The target was IS66 family transposase OrfD from Oleiphilus messinensis.

Target sequence: MADKKAYQEWKTKAEQVRQISSDKKLARWQKAHLAGKALMGIDLNGLQSKHRRKFLNTISQINRILANYQLDSFDDYQKISEDELSEIIRLLKALTPP

Starting antibody Fv, with heavy (HC) and light (LC) chains each numbered sequentially: VH: QVHLQQSGAELMKPGASVKISCKATGYTITDYKNEWVKQRPGHGLEWLGEIDPETGIIHYNEKFKGKATFTTDTSSNTAYMQLSSLTSEDSAVYYCSRRPPTSFDTYWGQGTSVTVSS VL: DIVMTQATPSIPVTPGESVSISCRSNKSVSQVFGQYLLYWFLQRPGQSPRLLIFRVSNRLSGVPDRFSGSGSGTAFTLRISRVEAADVGIYFCLQRDDGVATFGAGTKLELK

All structures and changes in binding were predicted by computation, and none was confirmed experimentally.

## Mutant 1: HC T55N

The bottom line on HC T55N was improved predicted binding. In CDR-H2, HC Thr55 had only grazed target Lys79, and the more polar asparagine made no lasting contact, so the contacts did not explain the gain. This mutant became the parent sequence.

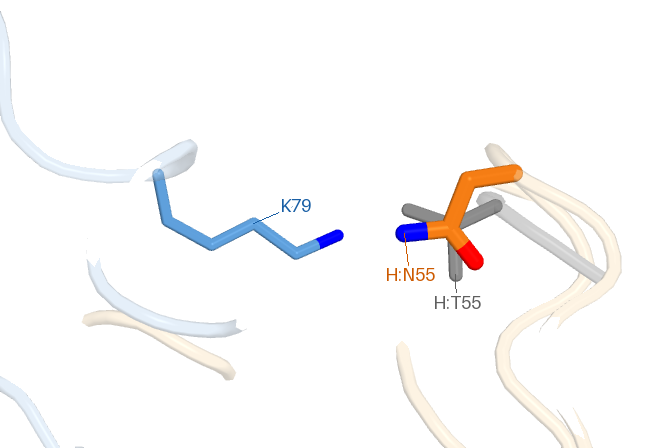
HC T55N beside target Lys79, with the old side chain gray, the new one orange and target residues blue. These views use one predicted model apiece and draw its polar contacts as dashes; the text counts only contacts that most of the models share.

## Mutant 2: HC P100Q and LC F54G

Introduced into the parent sequence, HC P100Q/LC F54G produced a predicted loss in binding. HC Gln100 kept the proline's backbone hydrogen bond to target Gln70, and LC framework position 54 made no steady contact before or after. However, LC Arg55 lost its hydrogen bonds to the backbone of target Tyr69 and Gln70, perhaps because the neighbouring phenylalanine had braced it. Neither swap was kept.

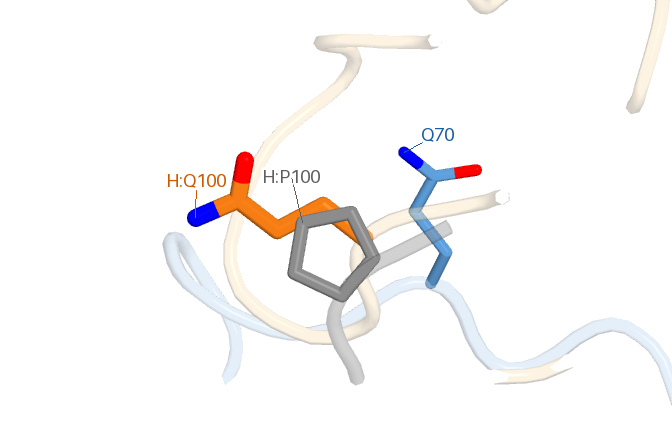
HC P100Q beside target Gln70.

## Mutant 3: HC T102K/F104W

The HC T102K/F104W mutant gained predicted affinity. In CDR-H3, HC Thr102 had rested against target Tyr69; the longer lysine added a hydrogen bond to it, contact with target Asn68 and a salt bridge to target Glu84. HC Phe104 had lain along target Asn68, Tyr69 and Gln70. Tryptophan stayed against target Gln70 and hydrogen-bonded to the backbone of target Ala67, plausibly through the ring NH that phenylalanine lacks. Both swaps were carried forward, with their separate contributions unresolved.

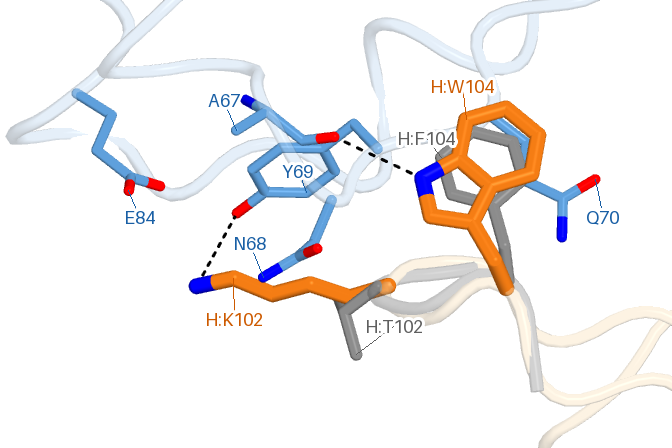
HC T102K/F104W with target Ala67, Asn68, Tyr69, Gln70 and Glu84.

## Mutant 4: LC L37I

For LC L37I, the net result was essentially unaffected predicted binding. In CDR-L1, leucine had brushed target Leu71 and Asp72, whereas isoleucine settled against the aspartate. HC Lys33 gained bonds to target Ser73 and Asp75, but LC Arg55 and LC Asp98 lost hydrogen bonds to the target backbone. These shifts may have cancelled, and the parent sequence stood.

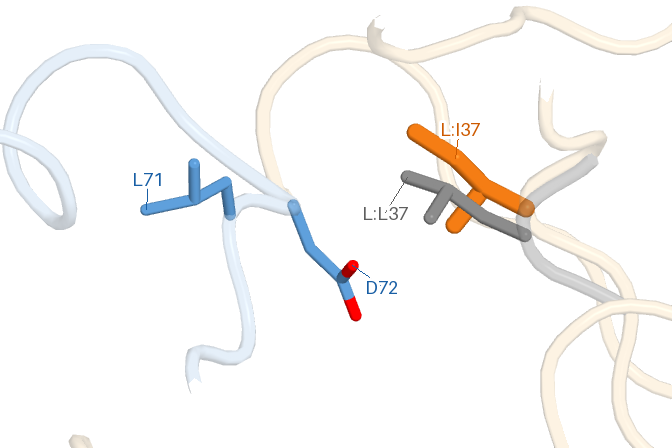
LC L37I with target Leu71 and Asp72.

## Mutant 5: HC K33Y and LC V32L

In the parent sequence, HC K33Y/LC V32L produced a large loss in predicted binding. HC Lys33 in CDR-H1 had formed a salt bridge with target Asp76. Tyrosine offered a hydrogen bond and contact with target Lys79 but no charge, and HC Glu50 now lay unfavourably near that aspartate. LC Leu32 touched target Leu71 as valine had, making the lost charge the likelier cause. The pair was discarded.

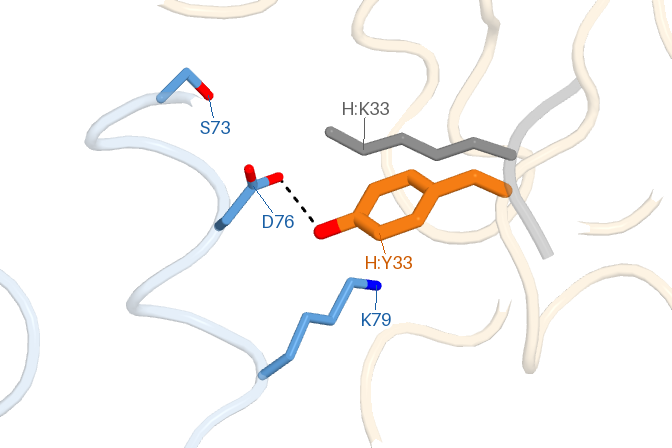
HC K33Y with target Ser73, Asp76 and Lys79.

## Mutant 6: HC E54K/W104R

The HC E54K/W104R mutant lost much of its predicted affinity. Reversing the charge of HC Glu54 in CDR-H2 removed its salt bridge to target Lys79. HC Arg104 hydrogen-bonded to target Ala67 and Asn68 but gave up the tryptophan's packing against target Gln70, while HC Lys102 lost target Glu84. Either swap could have been responsible, and neither was retained.

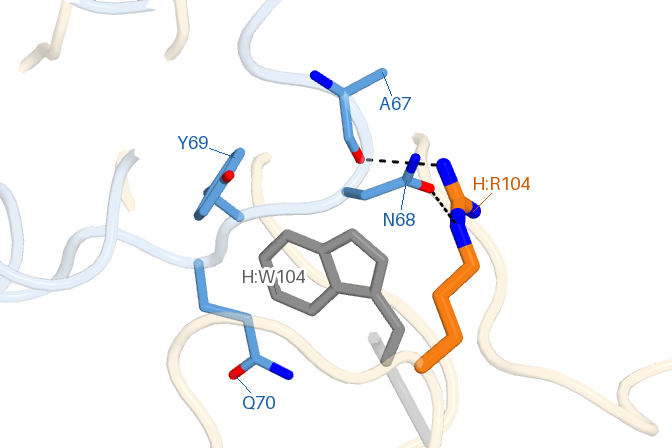
HC W104R with target Ala67, Asn68, Tyr69 and Gln70.

## Mutant 7: HC P100G and LC L37I

The verdict on HC P100G/LC L37I was improved predicted binding. HC Gly100 preserved the backbone hydrogen bond to target Gln70. LC Ile37 again met target Asp72, and HC Lys33 again reached target Ser73 and Asp75, although HC Arg99 lost its bonds to target Gln70 and Asp72. Because LC L37I alone had been neutral, the gain probably required the glycine, whose flexibility may have let CDR-H3 resettle. Both swaps entered the parent sequence.

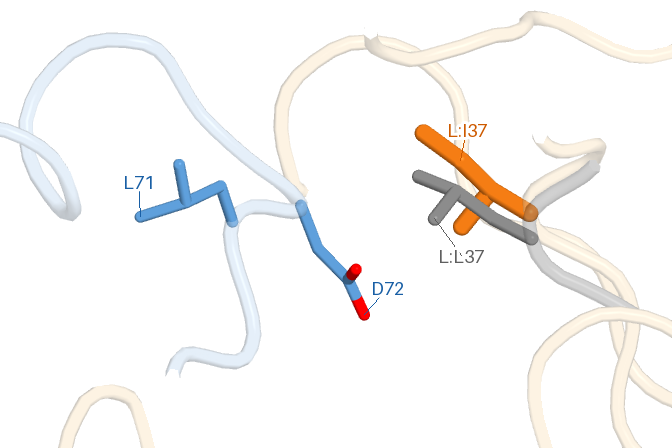
LC L37I with target Leu71 and Asp72.

## Mutant 8: HC K102W and LC G99Q

Added to the parent sequence, HC K102W/LC G99Q produced a severe predicted loss in binding. HC Lys102 had by then lain against target Lys79, and LC Gly99 in CDR-L3 had shared a backbone hydrogen bond with target Asp72. The mutant could not be placed reliably on the target. Added bulk at either site may have crowded the interface, and both swaps were dropped.

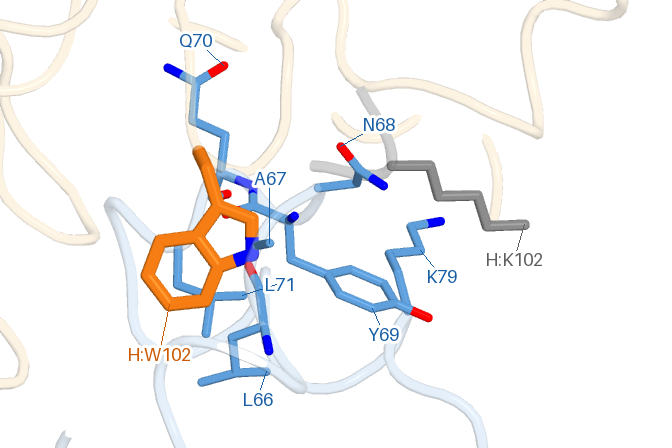
HC K102W, overlaid on the parent sequence's pose, with target Leu66 through Leu71 and Lys79.

## Mutant 9: HC I57L

The HC I57L mutant roughly kept its predicted affinity. Leucine leaned against target Asp75 just as isoleucine had, suggesting that this CDR-H2 site tolerated either branching pattern. The parent sequence retained isoleucine.

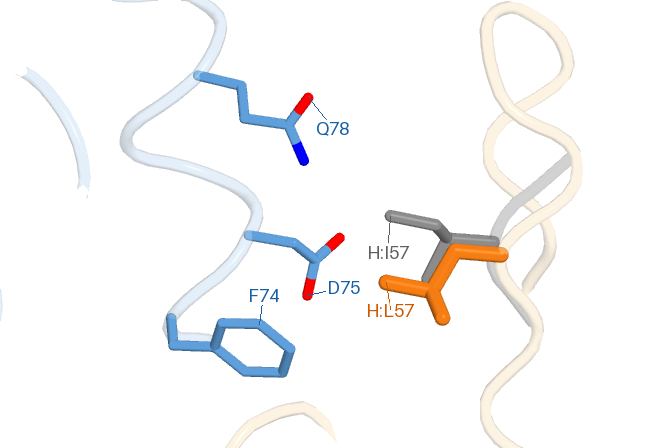
HC I57L with target Phe74, Asp75 and Gln78.

## Mutant 10: HC P101E/W104E

The bottom line on HC P101E/W104E was far poorer predicted binding. HC Glu101 formed a salt bridge with target Lys79 but lost the proline's backbone hydrogen bond to target Gln70 and its contact with target Asp76. HC Glu104 made only a backbone hydrogen bond to target Gln70, where tryptophan had covered target Asn68 through Gln70. HC Asp52 also lost its salt bridge to target Lys79. The new ion pair evidently did not compensate, and the mutant was set aside.

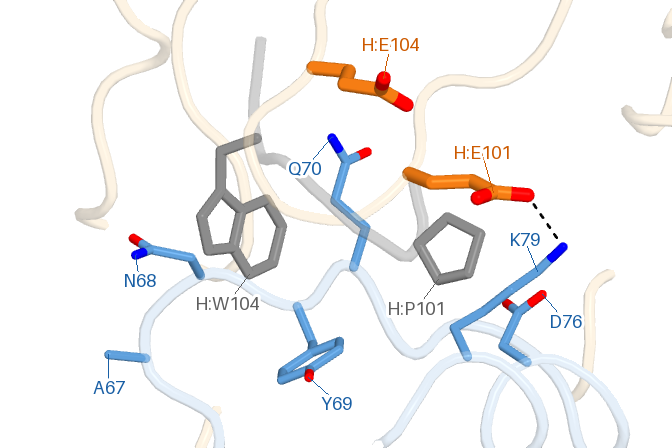
HC P101E/W104E with target Ala67 through Gln70, Asp76 and Lys79.

## Mutant 11: HC P101E and LC F33S

Introduced into the parent sequence, HC P101E/LC F33S caused a steep fall in predicted binding. LC Phe33 in CDR-L1 had nestled among target Gly36, Met40, Ile59, Ile62, Leu66 and Tyr77, a largely hydrophobic helical pocket that small, polar serine would be unlikely to fill. No dependable complex emerged, and the simultaneous removal of HC Pro101 from beside target Gln70 left the cause ambiguous. Neither swap was adopted.

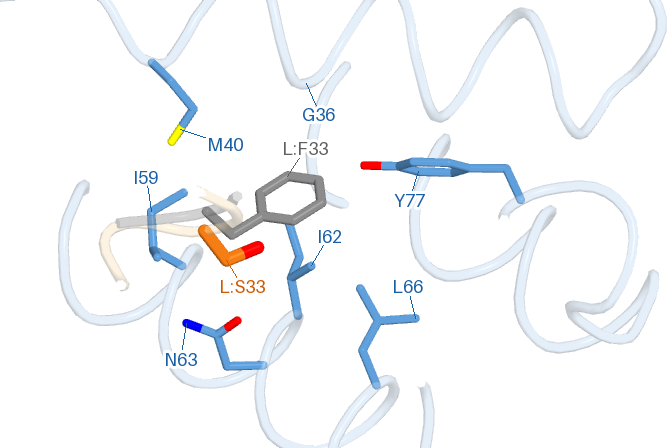
LC F33S, overlaid on the parent sequence's pose, with target Gly36, Met40, Ile59, Ile62, Asn63, Leu66 and Tyr77.

## Mutant 12: HC W104F and LC I37L

The HC W104F/LC I37L mutant, which restored two starting residues, lost predicted affinity. HC Phe104 still covered target Asn68 through Gln70 but lacked the hydrogen bond to target Ala67, and LC Leu37 only skimmed target Asp72 and its neighbours. HC Gly100 also lost its bond to target Gln70. The result fitted a role for the tryptophan NH without isolating it, and the parent sequence was unchanged.

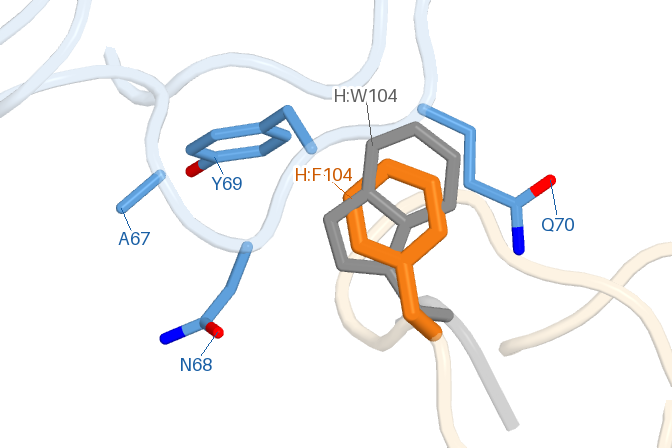
HC W104F with target Ala67, Asn68, Tyr69 and Gln70.

## Mutant 13: HC K33V and LC G99S

For HC K33V/LC G99S, the net result was much poorer predicted binding. HC Lys33 had hydrogen-bonded to target Ser73 and paired with target Asp75 and Asp76; short, uncharged valine scarcely reached the last. LC Ser99 preserved the backbone bond to target Asp72 and added contact with target Ser73. As with HC K33Y, suspicion fell on the missing positive charge, and the pair was rejected.

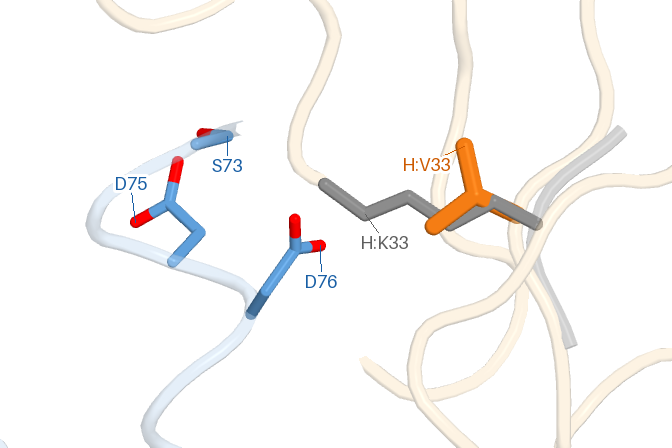
HC K33V with target Ser73, Asp75 and Asp76.

## Mutant 14: LC R96F/D98I

Placed in the parent sequence, LC R96F/D98I lowered predicted binding. In CDR-L3, LC Phe96 still touched target Asp72 but could not form the arginine's salt bridge, and LC Ile98 lost the aspartate's hydrogen bond to the backbone of target Phe74. HC Arg99 paired with target Asp72 instead, perhaps softening the loss. Hydrophobic side chains seemed ill suited to this polar patch and were not kept.

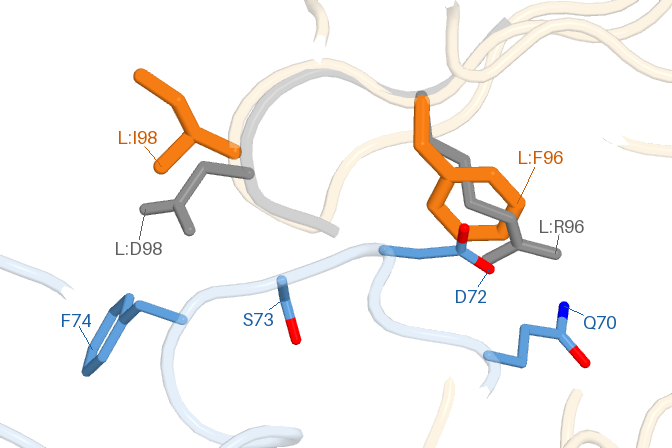
LC R96F/D98I with target Gln70, Asp72, Ser73 and Phe74.

## Mutant 15: HC W104T and LC Q35Y

The HC W104T/LC Q35Y mutant suffered a large drop in predicted affinity. HC Thr104, probably too short, kept none of the tryptophan's contacts with target Ala67 through Gln70. In CDR-L1, LC Tyr35 replaced the glutamine's hydrogen bond to target Asn63 with simple packing. Salt bridges to target Asp76 and Lys79 also broke, suggesting a wider shift. Both swaps were discarded.

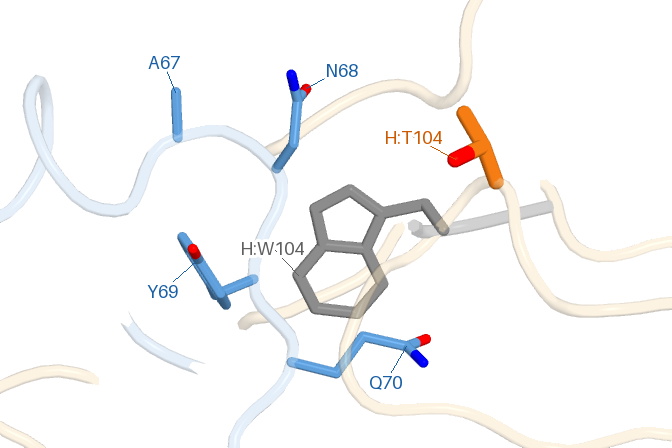
HC W104T with target Ala67, Asn68, Tyr69 and Gln70.

## Mutant 16: HC H59N and LC Y39N

The verdict on HC H59N/LC Y39N was far poorer predicted binding. HC His59 in CDR-H2 had touched target Phe74 and hydrogen-bonded to target Asp75, while LC Tyr39 in CDR-L1 had hydrogen-bonded to target Gln70 and Asp72. The smaller asparagines kept none of these bonds, presumably for lack of reach, and HC Asp52 and HC Glu54 both lost target Lys79. The parent sequence stood.

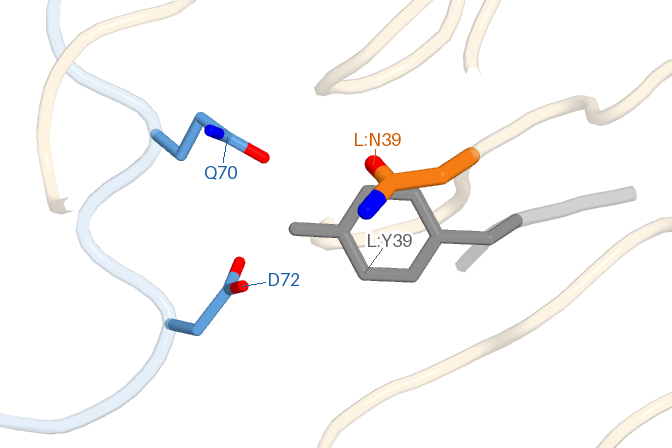
LC Y39N with target Gln70 and Asp72.

## The final design and the target's preferences

The best design overall was mutant 7, carrying HC T55N/P100G/T102K/F104W and LC L37I. It was predicted to bind far better than the starting Fv, through a confidently modelled interface.

Final sequence: VH: QVHLQQSGAELMKPGASVKISCKATGYTITDYKNEWVKQRPGHGLEWLGEIDPENGIIHYNEKFKGKATFTTDTSSNTAYMQLSSLTSEDSAVYYCSRRGPKSWDTYWGQGTSVTVSS VL: DIVMTQATPSIPVTPGESVSISCRSNKSVSQVFGQYILYWFLQRPGQSPRLLIFRVSNRLSGVPDRFSGSGSGTAFTLRISRVEAADVGIYFCLQRDDGVATFGAGTKLELK

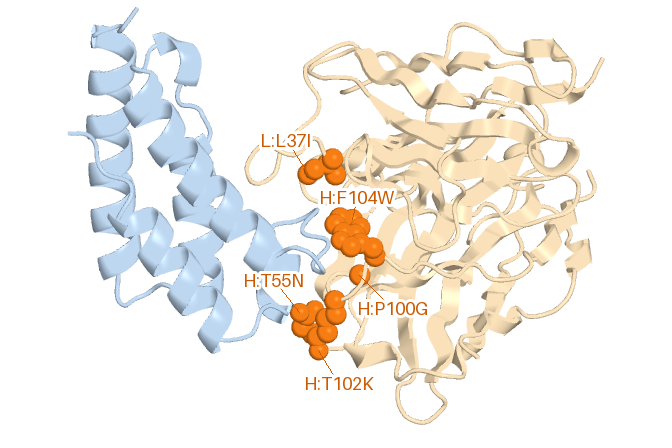
The whole final complex, with the target pale blue, the binder pale orange and side chains that differ from the start as orange spheres.

Since most swaps came in pairs, the preferences at single positions remained inferences. Along the target loop from Ala67 to Ser73, the predictions favoured backbone hydrogen bonds from CDR-H3, with glycine at HC 100, proline at HC 101 and lysine at HC 102. At HC 104 they favoured tryptophan, which combined a broad ring with a hydrogen-bond donor. The target's helical pocket appeared to suit a large hydrophobic residue such as LC Phe33, with LC Gln35 bonding to target Asn63 nearby.

Elsewhere, the predictions favoured complementary charge: HC Lys33 for target Asp75 and Asp76, LC Arg55 and LC Arg96 for target Asp72, and HC Asp52 and HC Glu54 for target Lys79. HC His59, LC Tyr39 and LC Asp98 supplied supporting hydrogen bonds, while HC 57 accepted isoleucine or leucine. The changes to avoid, on these predictions, were removing or reversing those charges, shrinking the aromatic residues, placing glutamate at HC 101 or HC 104, and adding bulk at HC 102 and LC 99 together.